User: The target is a cyclophilin TM1367-like domain-containing protein.

Target sequence: MKVTIRSGTFSWPALIYDTPTGRLIQEALPIKGKANRWGEEIYFFIPVNAPLEMGASELVSRGDLGYWPAGNAFCIFFGPTPISEGEEIRAASPVNVFGSIEGNLEDLRQVKDGAEVIIEKN

Starting binder: DKEEEKILEAILKIFLEAVRKFKDFNEFKQYIKRELSKLGVDFSDYTLSALVEFMLKKPKKNKGDYDKIEKDLRTVLRNMIYYARKEQQ

A model of the two together, with the target as the first chain:
């Protein structure tokens, strides 16, 4: 499913995959969250409860959208986090990768703690 | 910064003490949250959970393992300071 992620004047196209977590997130749209920063990761709590999937991983790729079950969190990964070694992108704990964010990912640096983030169906 | 380093060392000491005392995630997390509050340090629940999980999954078989835990945690804490500064720019 194609969606739009927005914060302030910035907007990014994104894709939600047909995974168990992805389907639950699709059903919860539109989602509004309050951004938190964890290095080069944005995360916020969402009204979705999904278990950790068999393919969950701590290591992710730039532009991955991940779901962290312990905190019910929507995560946007765009670079290293405090627990990363080198240039790897390492989540706080294993996440379900359920989508990808596209466009100018450098603009994600403009999303500060407390900024509103909106996810909506195209 | 001398004040920043002092706080980092105090945080490190709290985590290292906890990792020797607790095996349970919730007991560890609750202890850490309580002790950090005494320092005026308030990590987000996400950050605290990440650090506790990071510490608990480390091997703890010998003194060398505890030395590595200390080194790794110090690196993570310094990374957190680095990113916090970068976000303010």
């Amino acid at each position: 499913m194609k969606v739009t992620i927005r914060s302030g004047t910035f907007s990014w196209p994104a894709l939600i995959y047909d995974t168990p977590t992805g389907r639950l997130i699709q059903e919860a749209l539109p989602i509004k969250g309050k951004a938190n920063r964890w290095g080069e990761e944005i995360y916020f709590f969402i009204p979705v409860n999904a278990p950790l999937e068999m393919g969950a991983s701590e290591l992710v790729s730039r532009g991955d959208l991940g779901y962290w079950p312990a905190g019910n969190a929507f995560c946007i990964f765009f670079g290293p986090t405090p627990i990363s070694e080198g240039e790897e992108i390492r989540a706080a704990s294993p996440v379900n990768v359920f989508g990808s964010i596209e466009g100018n990912l450098e603009d994600l640096r403009q999303v500060k703690d407390g900024a509103e983030v909106i996810i909506e169906k195209n | 910064d001398k004040e920043e380093e002092k706080i980092l060392e105090a945080i490190l000491k709290i985590f290292l003490e906890a990792v020797r005392k607790f095996k349970d995630f919730n007991e560890f997390k609750q202890y850490i949250k309580r002790e950090l509050s005494k320092l005026g340090v308030d990590f987000s629940d996400y950050t605290l959970s990440a650090l506790v999980e990071f510490m608990l999954k480390k091997p703890k078989k010998n003194k060398g393992d505890y030395d590595k835990i200390e080194k790794d945690l110090r690196t993570v804490l310094r990374n957190m300071i680095y990113y916090a500064r970068k976000e303010q720019q």

All structures and changes in binding here are predictions, not measurements.

In the first round, what comes of leucine in place of the binder's Ala50, tyrosine in place of Lys57 and histidine in place of Glu87?

Reply: Predicted binding is reduced, so the starting binder remains the template, the design being built on. Originally, Ala50 rests against target Trp38 and Ala92, Lys57 forms a salt bridge with target Glu58, and Glu87 meets target Arg37. The variant cannot be placed reliably, and no single substitution can be blamed.

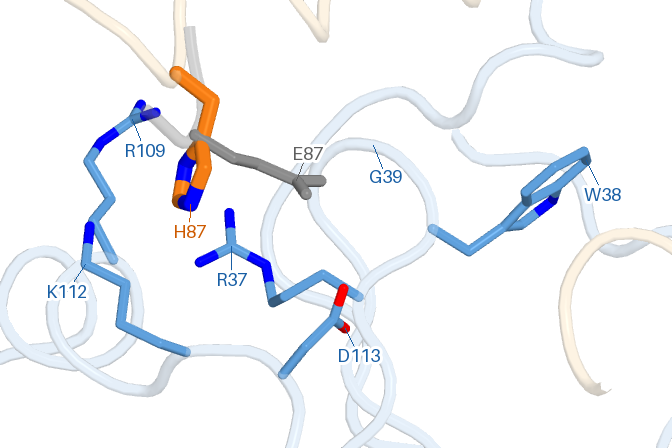
Histidine (orange) in place of Glu87 (gray), with target Arg37, Lys112 and Asp113 (blue). These views use one predicted model apiece and draw its polar contacts as dashes; the description keeps to bonds found in a majority of the models.

User: What about valine in place of Glu53 and leucine in place of Met80?

Reply: The pair is computed to be unfavorable. Glu53 only grazes the target, while Met80 lies against target Trp38 and Pro82. Branched leucine may fit there less well than flexible methionine, but the new arrangement is uncertain.

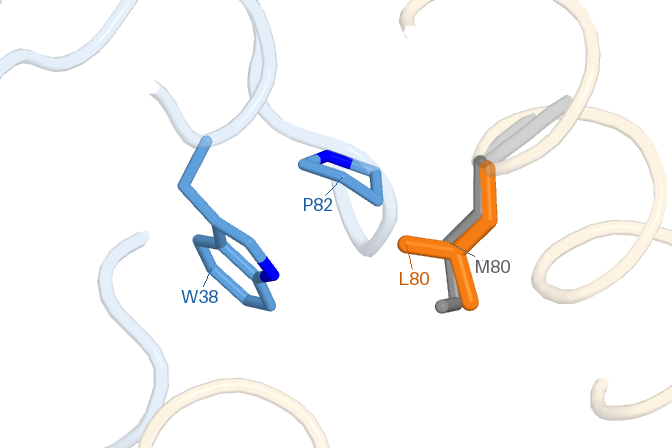
Leucine in place of Met80, with target Trp38 and Pro82.

User: And asparagine in place of Glu53, with glutamine in place of Glu87?

Reply: Predicted binding is greatly improved, and this becomes the template. Gln87 stays against target Arg37, giving up a backbone hydrogen bond to target Lys112 but removing a negative charge near target Asp113. Asn53 only brushes the surface, and binder Thr47 gains a hydrogen bond to target Trp38. Less repulsion is a plausible cause, though either substitution could contribute.

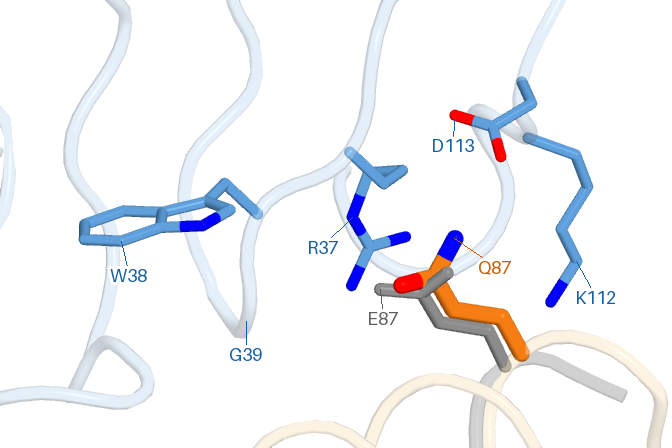
Glutamine in place of Glu87, with target Arg37, Lys112 and Asp113.

User: Leucine in place of Tyr46, tyrosine in place of Lys57 and threonine in place of Asn79?

Reply: Together they sharply reduce predicted binding, leaving no dependable model of the complex. In the template, Tyr46 nestles among target Trp38, Tyr43, Trp68 and Ala92 and hydrogen-bonds to target Glu41, which leucine's side chain cannot do. Lys57's salt bridge and Asn79's hydrogen bond to the backbone of target Pro82 are also at stake.

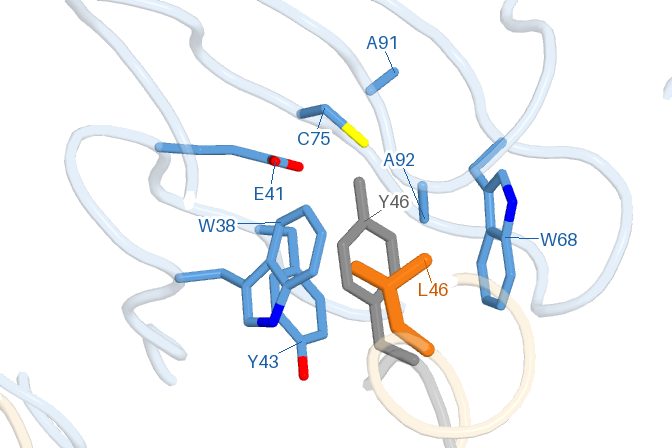
Leucine in place of Tyr46, overlaid on the template's pose, with target Trp38, Glu41 and Trp68.

User: Histidine in place of Asn79 and glutamate in place of Gln87?

Reply: This is computed to be strongly unfavorable. The variant's contacts are unclear, but glutamate may restore repulsion from target Asp113, and histidine may disturb the contact with target Pro82.

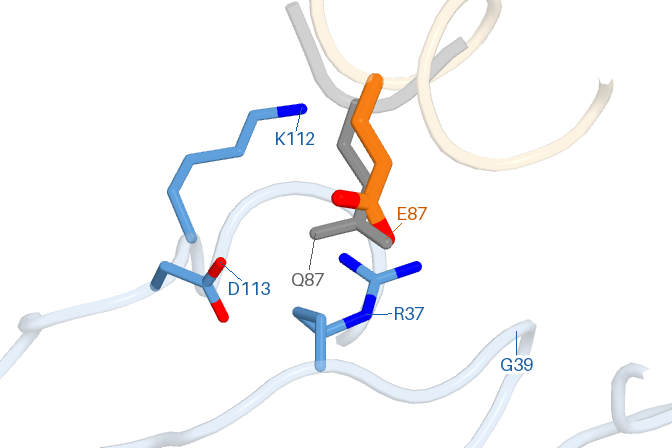
Glutamate in place of Gln87, with target Arg37 and Asp113.

User: How about valine in place of Ser49, arginine in place of Lys57 and lysine in place of Asn79?

Reply: Predicted binding is improved, and all three enter the template. Val49 keeps serine's contact with target Trp68 and also reaches target Ala92. Arg57 retains the salt bridge to target Glu58 and lies against target Arg90 despite their like charges. Lys79 still touches target Pro82, without the hydrogen bond. Added packing may explain the shared gain.

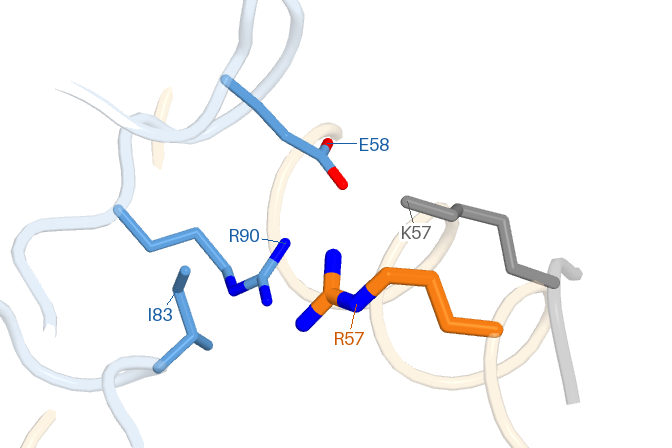
Arginine in place of Lys57, with target Glu58 and Arg90.

User: Isoleucine in place of Arg57?

Reply: On its own, it greatly reduces predicted binding. No trustworthy placement emerges, probably because a short, nonpolar side chain cannot pair with target Glu58.

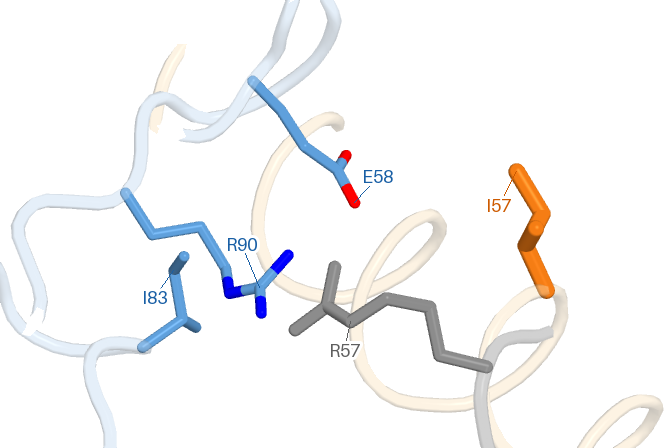
Isoleucine in place of Arg57, overlaid on the template's pose, with target Glu58 and Arg90.

User: Glycine in place of Tyr46, valine in place of Thr47 and lysine in place of Arg57?

Reply: The round is computed to be highly unfavorable, with the complex unresolved. Glycine removes the ring that sits among the target's aromatic residues, and valine lacks the hydroxyl for bonding to target Trp38. Lysine pairs with target Glu58 in earlier templates, so it seems the least likely cause.

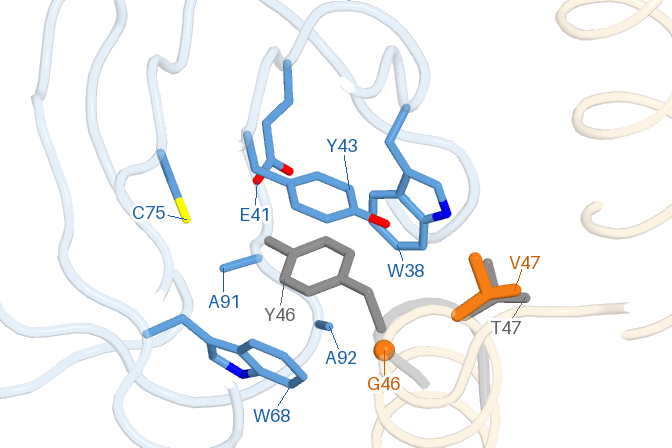
Glycine in place of Tyr46 and valine in place of Thr47, overlaid on the template's pose, with target Trp38 and Glu41.

User: Arginine in place of Tyr46, glutamate in place of Asn53 and alanine in place of Lys60?

Reply: Predicted binding is much reduced, and the new geometry is uncertain. Arginine would bring a charge into a largely aromatic site. Asn53, in this template, hydrogen-bonds to the backbone of target Ala92, which glutamate may fail to do. Lys60 has no lasting contact to lose.

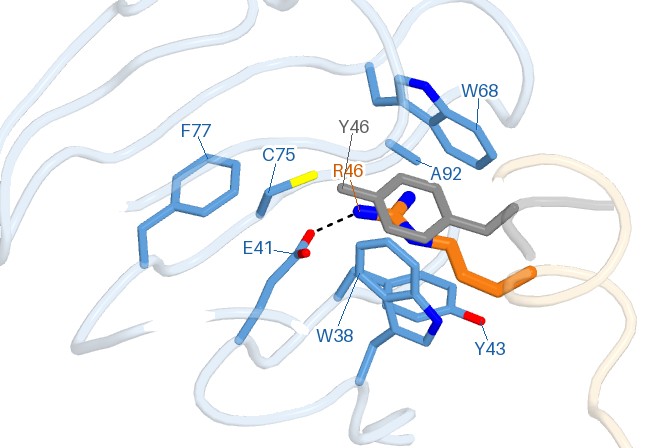
Arginine in place of Tyr46, with target Trp38, Glu41 and Trp68.

User: What does glutamine in place of Thr47 do?

Reply: It reduces predicted binding. Glutamine leans on target Trp38 without threonine's hydrogen bond, and binder Gln87 loses a hydrogen bond to target Asp113. Threonine's short reach may position its hydroxyl better.

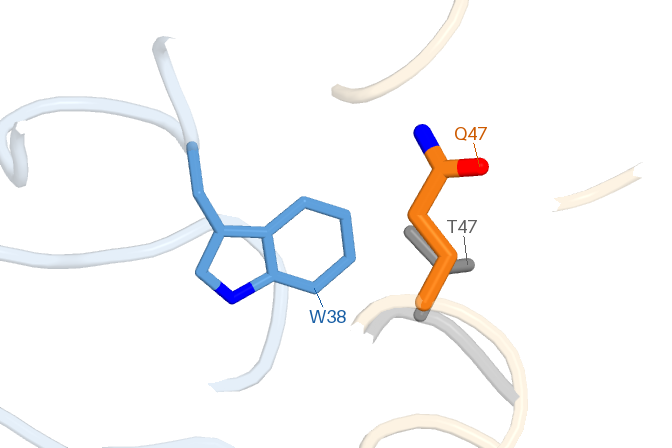
Glutamine in place of Thr47, with target Trp38.

User: Valine in place of Leu39, lysine in place of Asp72 and methionine in place of Leu73?

Reply: These are computed to be very unfavorable, and the binder cannot be positioned with confidence. Neither leucine steadily touches the target, and Asp72 sits near the like charge of target Glu85, so the contacts do not explain the loss.

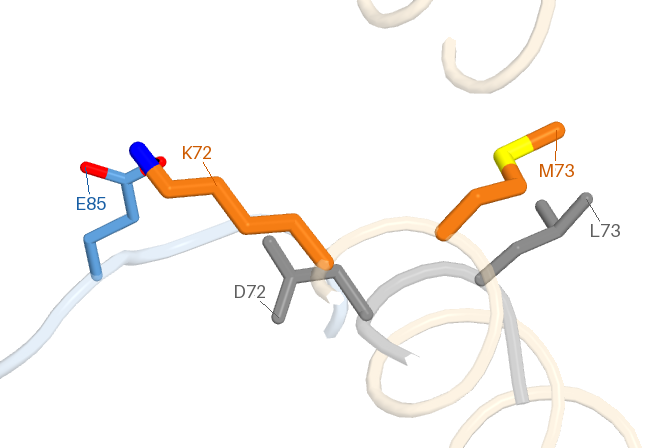
Lysine in place of Asp72 and methionine in place of Leu73, with target Glu85.

User: Tyrosine in place of Arg57?

Reply: Predicted binding is sharply reduced, with no reliable picture of the new contacts. Tyrosine is large but, like isoleucine, uncharged, suggesting that bulk cannot replace the salt bridge to target Glu58.

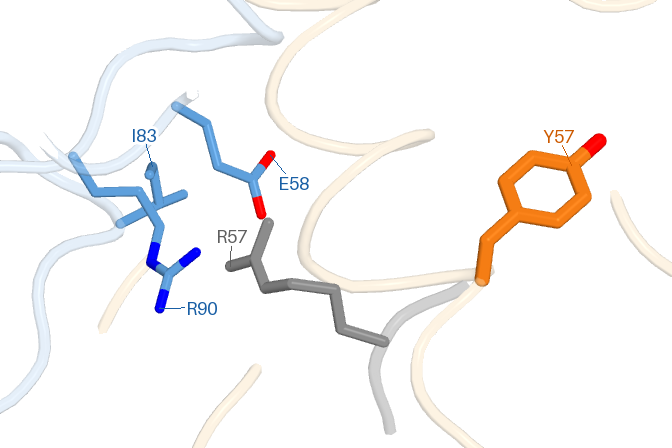
Tyrosine in place of Arg57, overlaid on the template's pose, with target Glu58 and Arg90.

User: Glycine in place of Ala50?

Reply: This is computed to be favorable and joins the template. Alanine presses against target Trp38, Ile83 and Ala92, which glycine only skims, while binder Phe54 gains contact with target Glu85. Glycine usually costs helix stability, but losing the methyl group may let this helix settle better against the target.

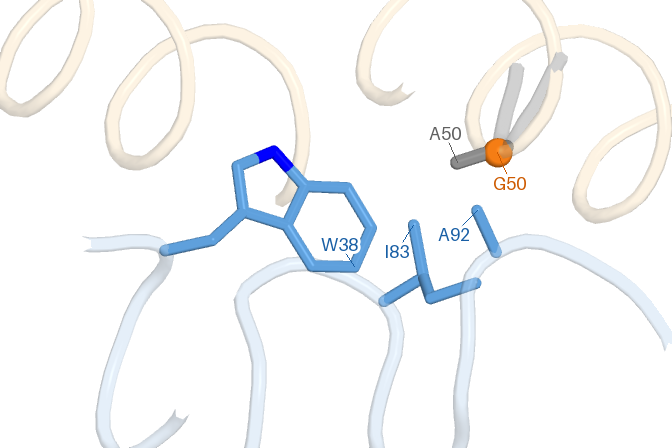
Glycine in place of Ala50, with target Trp38, Ile83 and Ala92.

User: Phenylalanine in place of Asn62 and lysine in place of Asp72?

Reply: The pair greatly reduces predicted binding. Neither position consistently touches the target, before or after. Yet binder Phe54, Val76 and Tyr83 lose contact with target Glu85, Ile83 and Arg37, respectively, so the effect appears indirect.

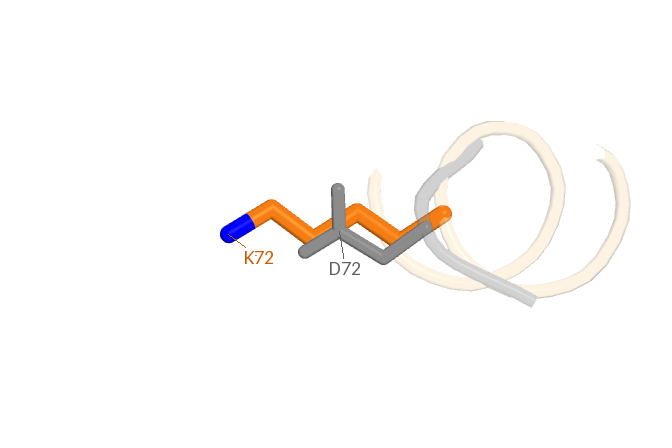
Lysine in place of Asp72, with no target residue near enough to show.

User: Isoleucine in place of Tyr46 and alanine in place of Lys58?

Reply: The combination is computed to be strongly unfavorable. Isoleucine still touches the target's aromatic cluster but loses the hydrogen bonds to target Glu41 and the Ala92 backbone. Alanine removes Lys58's salt bridge to target Glu85, although binder Lys61 takes it up. The lost polar contacts probably matter, though the two substitutions cannot be separated.

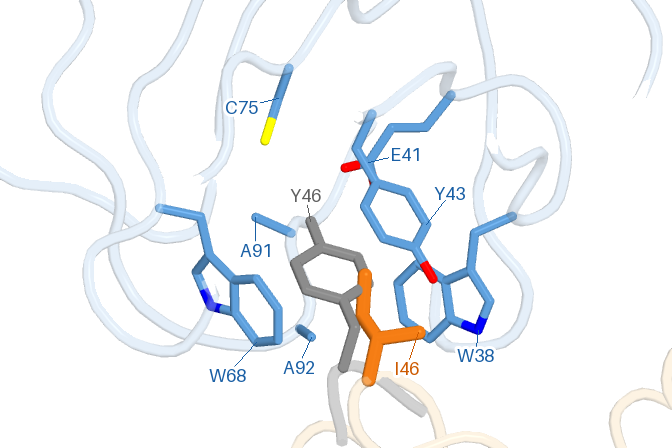
Isoleucine in place of Tyr46, with target Trp38, Glu41 and Ala92.

User: And glutamine in place of Thr47, now that the template has Gly50?

Reply: Predicted binding is reduced again, this time greatly. The hydrogen bond to target Trp38 once more gives way to simple packing, and new contacts from binder Val76, Met80 and Gln87 apparently do not compensate.

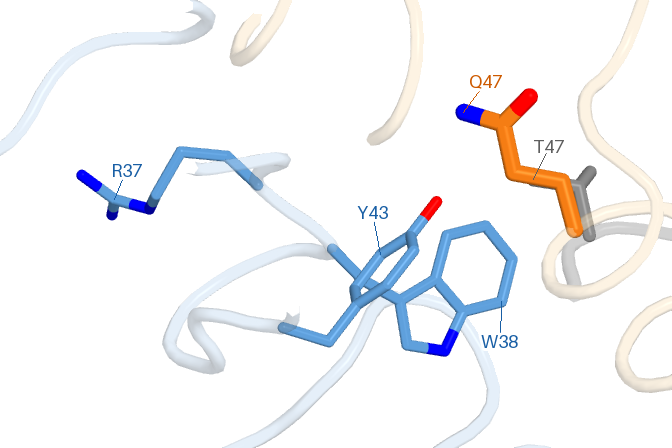
Glutamine in place of Thr47, with target Arg37, Trp38 and Tyr43.

User: Serine in place of Asn53?

Reply: That substitution is computed to be unfavorable. Asparagine hydrogen-bonds to the backbone of target Ala92, whereas serine hardly reaches that residue, probably because it is too short.

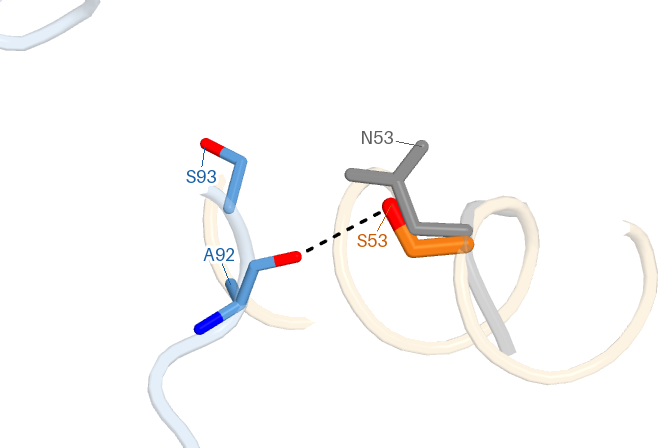
Serine in place of Asn53, with target Ala92 and Ser93.

User: Which design comes out best, and what does this target want from a binder?

Reply: The best is the template from round thirteen: DKEEEKILEAILKIFLEAVRKFKDFNEFKQYIKRELSKLGVDFSDYTLVGLVNFMLRKPKKNKGDYDKIEKDLRTVLRKMIYYARKQQQ

It carries Val49, Gly50, Asn53, Arg57, Lys79 and Gln87, and its predicted binding is greatly improved over the start, with a confidently modelled interface.

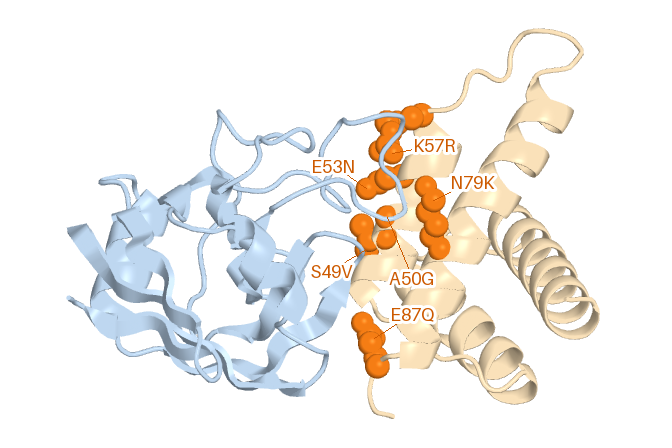
The final complex, with the target pale blue, the binder pale orange and side chains that differ from the start as orange spheres.

The predictions favor tyrosine at binder position 46, its ring among target Trp38, Tyr43 and Trp68, with hydrogen bonds to target Glu41 and Ala92, although every replacement comes with other substitutions. Single substitutions support a positive side chain at 57 for target Glu58, threonine at 47 for target Trp38, asparagine at 53 for the backbone of target Ala92, and glycine over alanine at 50.

Valine at 49, lysine at 79 and neutral glutamine at 87 are favored only as parts of combinations. Binder Phe54, Val76 and Tyr83, never varied, cover the target's loop around Pro82 and Ile83, while binder Lys58 pairs with target Glu85.

In the binder, the predictions argue against uncharged residues at 57, glutamine at 47 and serine at 53, and more tentatively against replacing Tyr46 or placing glutamate at 53 or 87, or lysine at 72.